Scientist: The target is an Lcl C-terminal domain-containing protein from Burkholderiales.

Target sequence: MDTPITSVTPAIGQLWPEQGGIFIGSRLIDGTVHHVIIPGGVEHDIKGVAFSDIDSAVAKVGDLNGHSDWRAPDREDLMLGWINGREHFQQTCSWDDTIYWSRTEYKDYAWAVDFEYGLVGYYYRTNEFRVRPVRSFIASSL

Starting minibinder: GPAGRPPTLAEVDQLKKIAAELMRANGFGDEPIDFSPLSEEDAALLDRFFDYAKEKYGVDLRALAESGDNVRFANELFQAIKNAREEAEARQ

The two are predicted to dock like this:
């Protein structure tokens, strides 16, 4: 008797150990539904990162929680984090140390979220903010 | 009298909250900043800070707020508040 391979998608905000962290929701990427995972809490933040370095910073994470496909988030990933999982992000501590980069660009700016206040907007790329690795995978691949 | 004292750490923390509230209400579009969402107390603190930032840092935040370049306004405002915080921390 074969054991079922299919796992049940947990509720949004719950740990999904097989997928390497906390399930913060689903979104479209290139027209396909993906589930989005953060690896855990603030211990996974890469601090003091200028926008031009966010991809290289996440590349240094390598294997984490049984997965190696961690990437810098885009705007929609961070919005899922704010809406569905903000308690896992740095909401207070030192001043301005609550802002997270995304890969999303506008002119000479890049999009970020300040998790203390839920402020979303475009910032000078020379700012040094946090990067939270995320991973995503096609929902129908389960 | 003088150009006004530097903001205290408590005032700097409130200024960051004010700035976030203001930008949340206005967005990063092309319309001049609408200050009407702010309380009288918050507007007065921000107004005094605009004077301070112009004198101390040479940045005319009122002109930026009126310009409709709200991305630049927000970035310069937050940088000015960060500078004021660093100065306030150094005074402790």
């Amino acid at each position: 008797m074969d054991t079922p391979i299919t796992s049940v998608t947990p509720a949004i905000g719950q740990l999904w150990p097989e997928q390497g962290g906390i399930f913060i929701g689903s979104r479209l990427i290139d027209g396909t539904v993906h589930h989005v995972i953060i690896p855990g809490g603030v211990e996974h933040d890469i601090k003091g990162v200028a926008f031009s370095d966010i991809d290289s910073a996440v590349a240094k994470v390598g294997d984490l929680n049984g997965h190696s496909d961690w990437r810098a988030p885009d705007r929609e990933d961070l919005m899922l984090g704010w809406i569905n999982g903000r308690e896992h992000f740095q909401q207070t501590c030192s001043w301005d140390d609550t802002i997270y980069w995304s890969r999303t660009e506008y002119k000479d700016y890049a999009w970020a979220v300040d998790f203390e206040y839920g402020l979303v907007g475009y910032y000078y790329r020379t700012n040094e903010f946090r990067v939270r690795p995320v991973r995503s995978f096609i929902a129908s691949s389960l | 009298g003088p150009a006004g004292r530097p903001p205290t750490l408590a005032e700097v923390d409130q200024l960051k909250k004010i700035a976030a509230e203001l930008m949340r209400a206005n967005g990063f579009g092309d319309e001049p900043i609408d200050f009407s969402p702010l309380s009288e107390e918050d507007a007065a603190l921000l107004d005094r800070f605009f004077d301070y930032a112009k004198e101390k840092y040479g940045v005319d935040l009122r002109a930026l707020a009126e310009s409709g370049d709200n991305v630049r306004f927000a970035n310069e405002l937050f940088q000015a508040i960060k500078n004021a915080r660093e100065e306030a921390e150094a005074r402790q």

All structures and binding changes here are predictions, not laboratory measurements.

What does the first candidate, E76D in the binder's fourth helix, do?

Colleague: Predicted binding is about the same. Glu76 rests against target Tyr124 and hydrogen-bonds to it. The shorter Asp gives up the packing but keeps the bond, which may be what matters. The starting design remains the parent sequence.

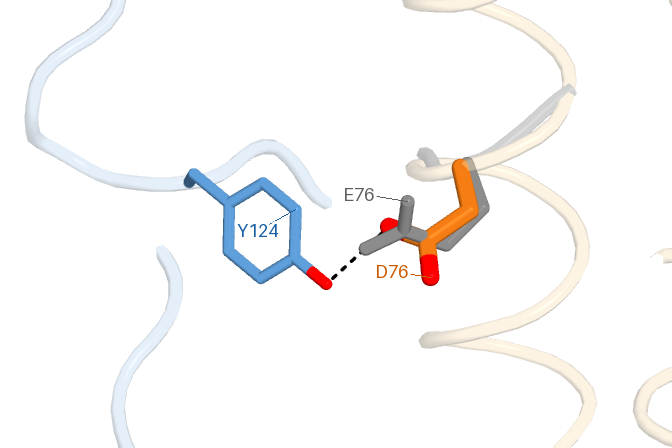
E76D beside target Tyr124, with the old side chain gray, the new one orange and target residues blue. Each close-up shows one of several predicted models, with close polar atoms joined by dashes; the text follows the consensus of the predictions, so the two can differ.

Scientist: What about D13E with K82L?

Colleague: The pair comes out far behind in the prediction, with no reliable bound structure. Binder Asp13 in the first helix has no lasting target contact, while Lys82 in the fourth lies against target Trp95 and forms a salt bridge with Asp96. Leucine cannot make that bridge, a plausible cost, though neither edit is tested alone.

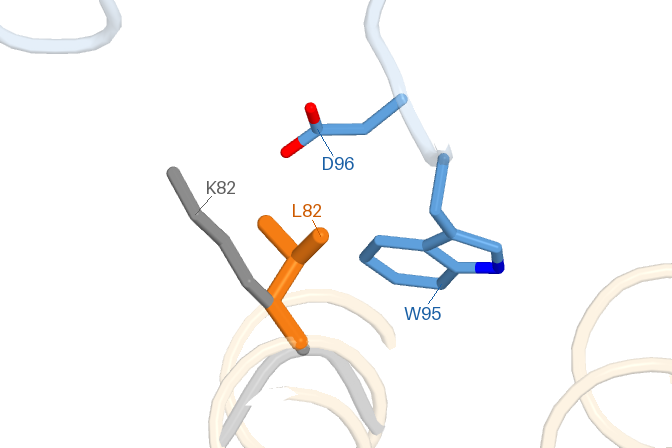
K82L overlaid on the parent's pose, near target Trp95 and Asp96.

Scientist: And A20H, E40D and N75Q together?

Colleague: They rank much worse, and the binder's placement becomes uncertain. In the parent, Ala20 in the first helix touches target Tyr117, and Glu40 in the second makes no steady contact. Asn75, in the fourth, hydrogen-bonds to the backbone of target Tyr122 and Tyr124 and nestles against Tyr123 and Tyr124. Glutamine's extra length could misalign those bonds, or histidine could crowd Tyr117.

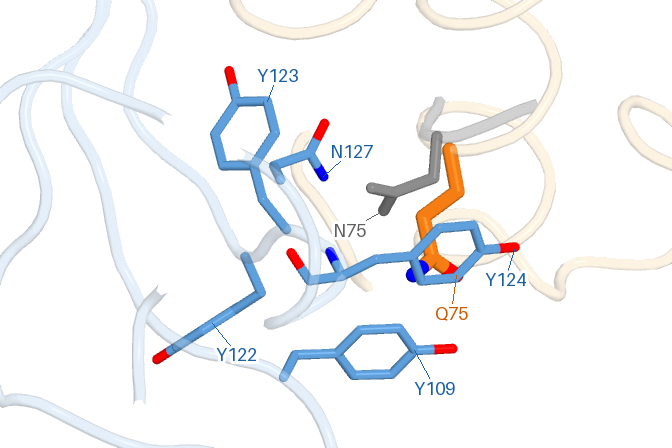
N75Q overlaid on the parent's pose, among target Tyr122, Tyr123 and Tyr124.

Scientist: How does K17M with N75F fare?

Colleague: Predicted binding is far weaker, without a dependable pose. Binder Lys17 leans on target Tyr117 from the first helix, a role methionine might fill. Phenylalanine is bulky and cannot make Asn75's side-chain hydrogen bonds, so it is the likelier cause.

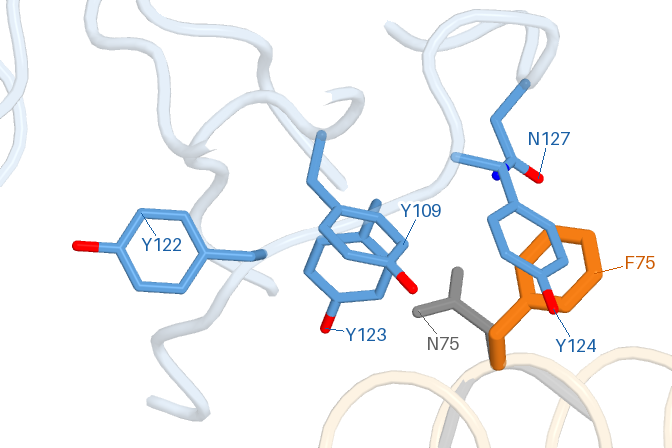
N75F overlaid on the parent's pose, beside target Tyr122, Tyr123 and Tyr124.

Scientist: What happens with K16V, F28W and N75I?

Colleague: The combination is predicted to be very harmful, and no trustworthy complex emerges. Binder Lys16 contacts target Trp95 and Tyr117 and pairs with Glu116, while Phe28, in a loop, sits over target Gly121. Valine removes the charge, tryptophan adds bulk and isoleucine removes Asn75's amide. Any of these could contribute.

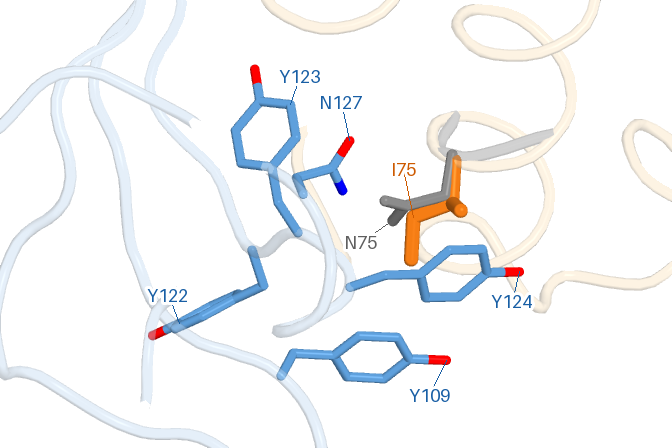
N75I overlaid on the parent's pose, near target Tyr122, Tyr123 and Tyr124.

Scientist: What about V71I and R72E, in the fourth helix?

Colleague: This candidate comes out ahead in the prediction and becomes the parent sequence. Ile71 keeps valine's contacts with target Tyr109 and Tyr122 and also reaches Tyr106. Position 72 only grazes target Tyr109 and Tyr124, before and after. A larger hydrophobic side chain may fit these rings better, but the charge reversal could matter too.

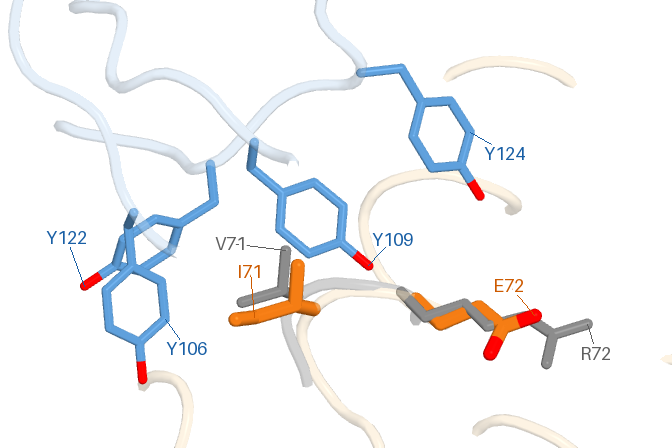
V71I and R72E with target Tyr106, Tyr109, Tyr122 and Tyr124.

Scientist: On that parent, what does F78M do?

Colleague: It ranks worse and is dropped. Binder Phe78, in the fourth helix, meets target Trp95, Asp96, Ile99, Tyr123 and Phe129. Methionine retains only Trp95, suggesting that here it fills this largely hydrophobic patch less well.

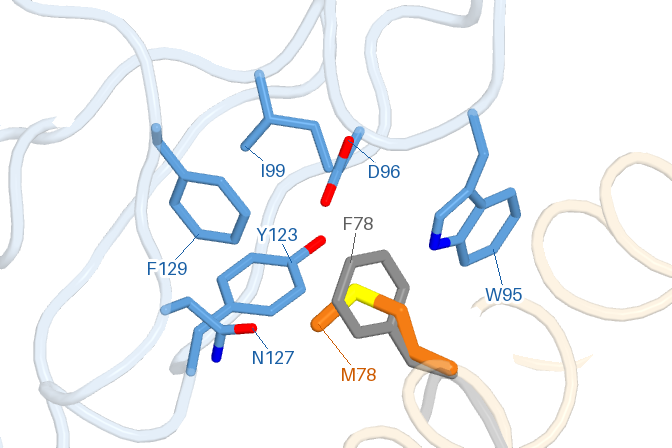
F78M facing target Trp95, Asp96, Ile99, Tyr123 and Phe129.

Scientist: And R24H, in the first helix?

Colleague: Predicted binding is much weaker, and the model cannot place the binder with confidence. Arg24 only brushes target Tyr117 and Leu119 in this parent, so its contacts don't explain so large a loss.

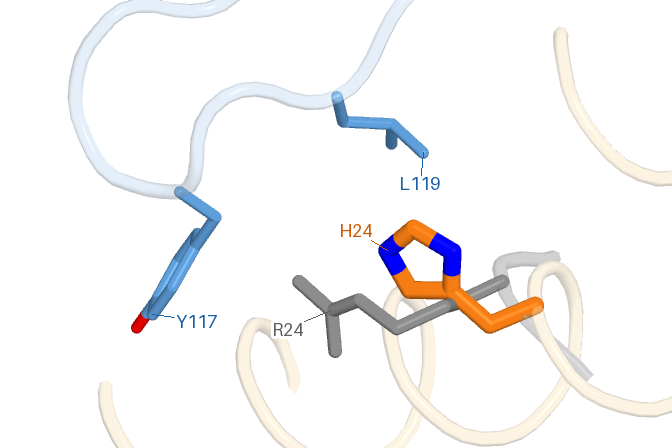
R24H beside target Tyr117 and Leu119.

Scientist: Suppose A20F, R24L and I71L are combined.

Colleague: They come out well behind in the prediction, with no credible docking. Phenylalanine may be too large where binder Ala20 meets target Tyr117. The candidate also replaces the lightly touching Arg24 and reshapes the side chain against target Tyr106, Tyr109 and Tyr122, so the cause stays open.

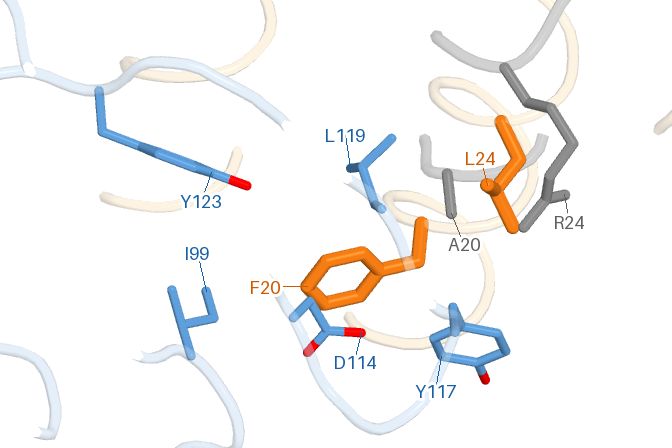
A20F and R24L near target Asp114, Tyr117 and Leu119.

Scientist: How about K17T, R24D and N75I?

Colleague: These rank far worse, again leaving the pose unresolved. Threonine shortens the side chain against target Tyr117, aspartate reverses the charge nearby, and isoleucine cannot bond to the target backbone as Asn75 does. Replacing Asn75 keeps accompanying large losses, though always alongside other edits.

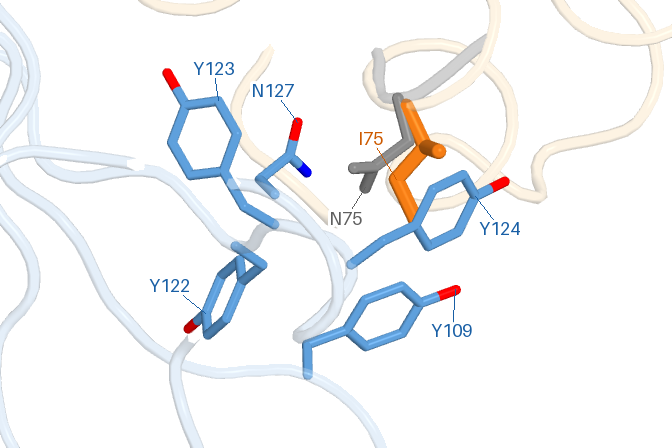
N75I overlaid on the parent's pose, with target Tyr122, Tyr123 and Tyr124.

Scientist: What comes of E76T with F78A?

Colleague: The prediction puts it far behind and offers no convincing bound arrangement. Threonine may fall short of the hydrogen bond that binder Glu76 makes to target Tyr124. Alanine probably leaves a gap where Phe78 covers target Trp95, Ile99 and Phe129.

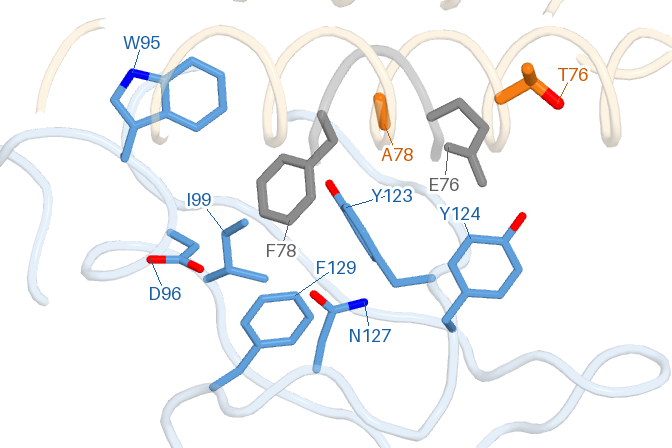
F78A and E76T with target Trp95, Ile99, Tyr124 and Phe129.

Scientist: And E76N alone?

Colleague: It is predicted to be very harmful. Asn76 loses the hydrogen bond and hardly meets target Tyr124. Binder Phe78 also trades target Asp96 and Phe129 for Leu119, and binder Gln79 loses its hydrogen bond to target Asn127. Since the similarly sized Asp is tolerated in the starting design, the acidic group, a strong acceptor for a tyrosine hydroxyl, seems more important than length.

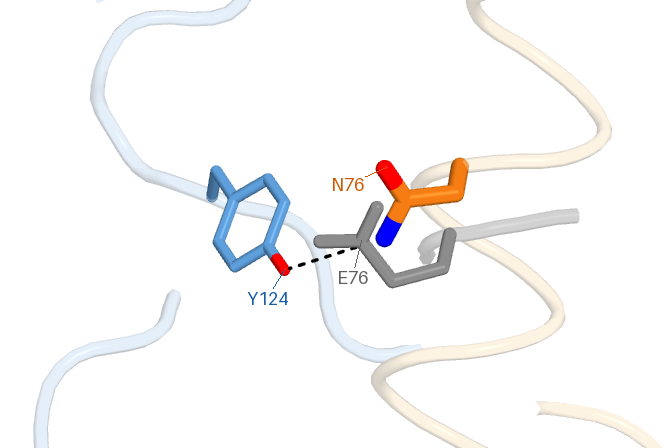
E76N beside target Tyr124.

Scientist: What does I81F do, in the fourth helix?

Colleague: It is predicted to be harmless, but brings no clear gain, so the parent keeps Ile81. Both side chains lie against target Trp95, and the ring finds no new partner.

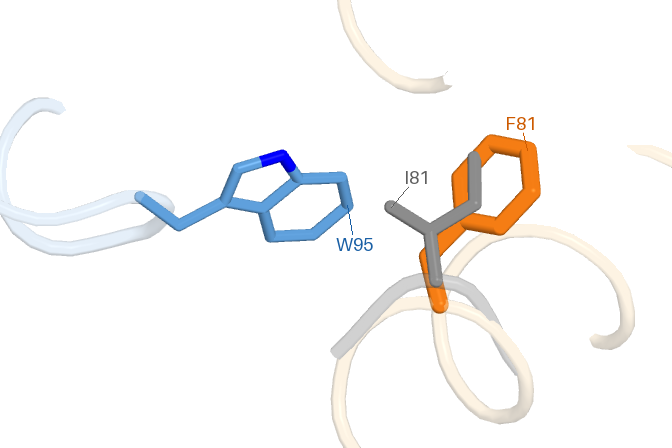
I81F against target Trp95.

Scientist: What about E21A, R24H and K54A?

Colleague: Predicted binding is stronger, and all three enter the parent sequence. Binder positions 21 and 54, in the first and second helices, have no steady target contact before or after. His24 just skims target Leu119, where arginine skimmed Tyr117 as well. These contacts don't account for the gain. R24H alone ranks far worse, so one or both alanines apparently change its effect, perhaps through helix stability or charge.

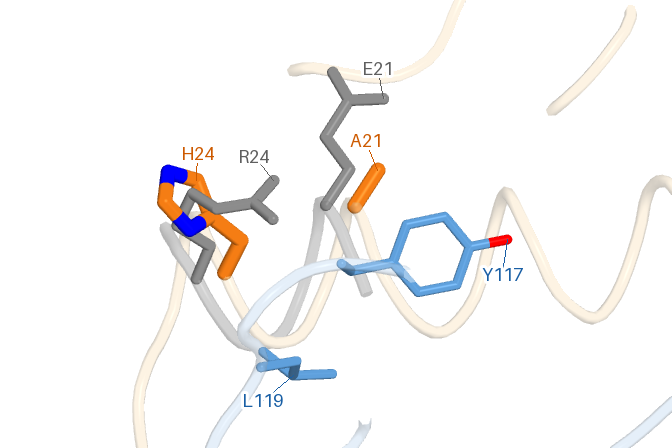
R24H and E21A near target Tyr117 and Leu119.

Scientist: What does F78M do on this parent?

Colleague: Here it ranks better and is carried forward. Phe78 touches target Asp96, Ile99 and Phe129, whereas Met78 gives up Ile99 and adds Trp95 and Tyr123. Binder Lys16 shifts too, leaving target Glu116 and the Trp95 backbone for a salt bridge with Asp96, a hydrogen bond to the Cys93 backbone and contact with Ser94. Binder Ile71 loses target Tyr106. The same edit ranks worse before E21A, R24H and K54A, so flexible methionine seems to suit the patch only in certain surroundings.

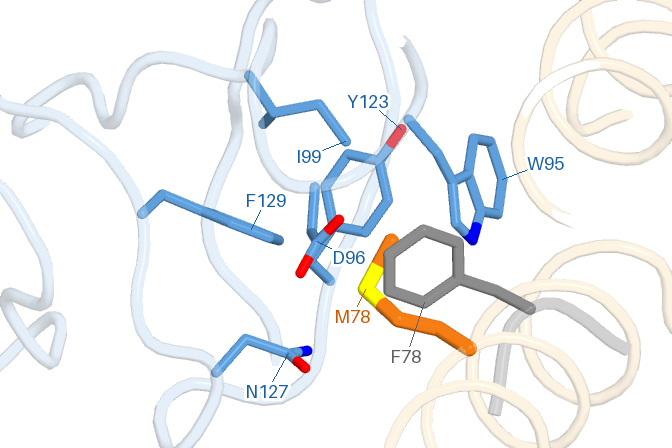
F78M among target Trp95, Asp96, Ile99, Tyr123 and Phe129.

Scientist: And H24L, I71V and E76V?

Colleague: Predicted binding is far weaker. His24 rests on target Tyr117 in this parent, while Leu24 meets Leu119 instead. Val71 keeps target Tyr109 and Tyr122, but Val76 cannot hydrogen-bond to Tyr124 and scarcely reaches it. Binder Lys16 swaps its new contacts for target Glu116, and binder Glu72 gains hydrogen bonds to target Tyr109 and Tyr124 without rescuing the candidate. Losing the acid at 76 fits the E76N result, although it isn't isolated here.

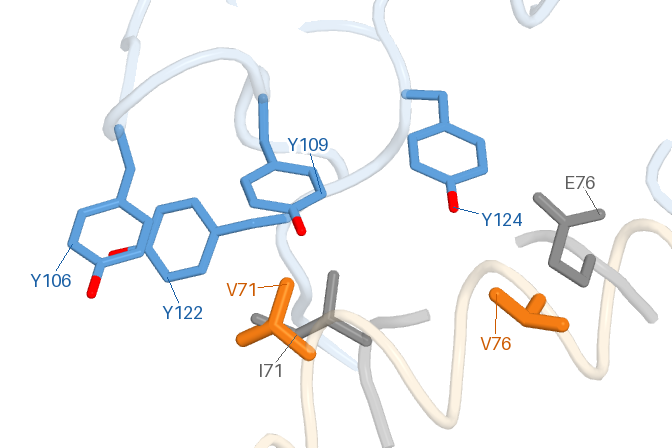
I71V and E76V with target Tyr109, Tyr122 and Tyr124.

Scientist: Which design is best overall?

Colleague: The one carrying E21A, R24H, K54A, V71I, R72E and F78M. It ranks far better than the start, and its interface is predicted with confidence.

Final sequence: GPAGRPPTLAEVDQLKKIAAALMHANGFGDEPIDFSPLSEEDAALLDRFFDYAAEKYGVDLRALAESGDNIEFANELMQAIKNAREEAEARQ

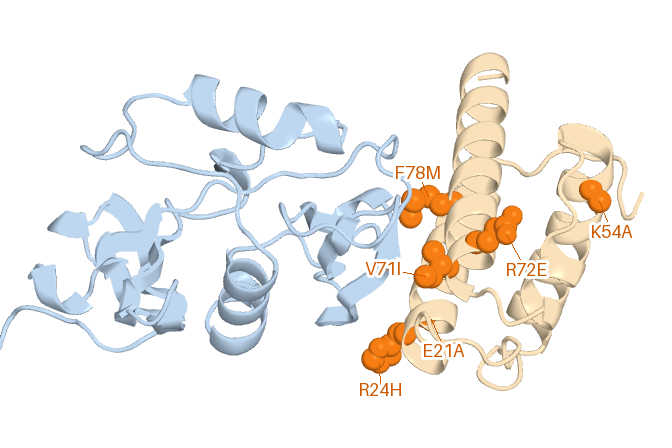
The final complex, with the target pale blue, the binder pale orange and side chains that differ from the start as orange spheres.

Scientist: So what does this target want from a binder?

Colleague: The predictions favor hydrophobic cover for its aromatic residues, anchored by well-placed polar groups. In the fourth helix, Asn75 bonds to the backbone of target Tyr122 and Tyr124 and to Asn127, and an acidic residue at 76 bonds to Tyr124. A branched hydrophobic residue at 71 meets target Tyr109 and Tyr122. Position 78 needs a sizeable hydrophobic side chain near target Trp95, Tyr123 and Phe129, with Met or Phe preferred according to the rest of the binder.

In the first helix, Lys16 pairs with target Asp96 and Asp97. Ala19, Ala20 and Met23 sit against target Trp95, and Ala20 and His24 against Tyr117. The loop residue Phe28 covers target Leu119 and Gly121 through Tyr123.

The predictions argue against neutralizing position 76 and, from combined edits only, against replacing Asn75, enlarging Ala20 or shrinking position 78 to alanine. They also warn against judging an edit in only one background, since both R24H and F78M fare differently as the rest of the binder changes.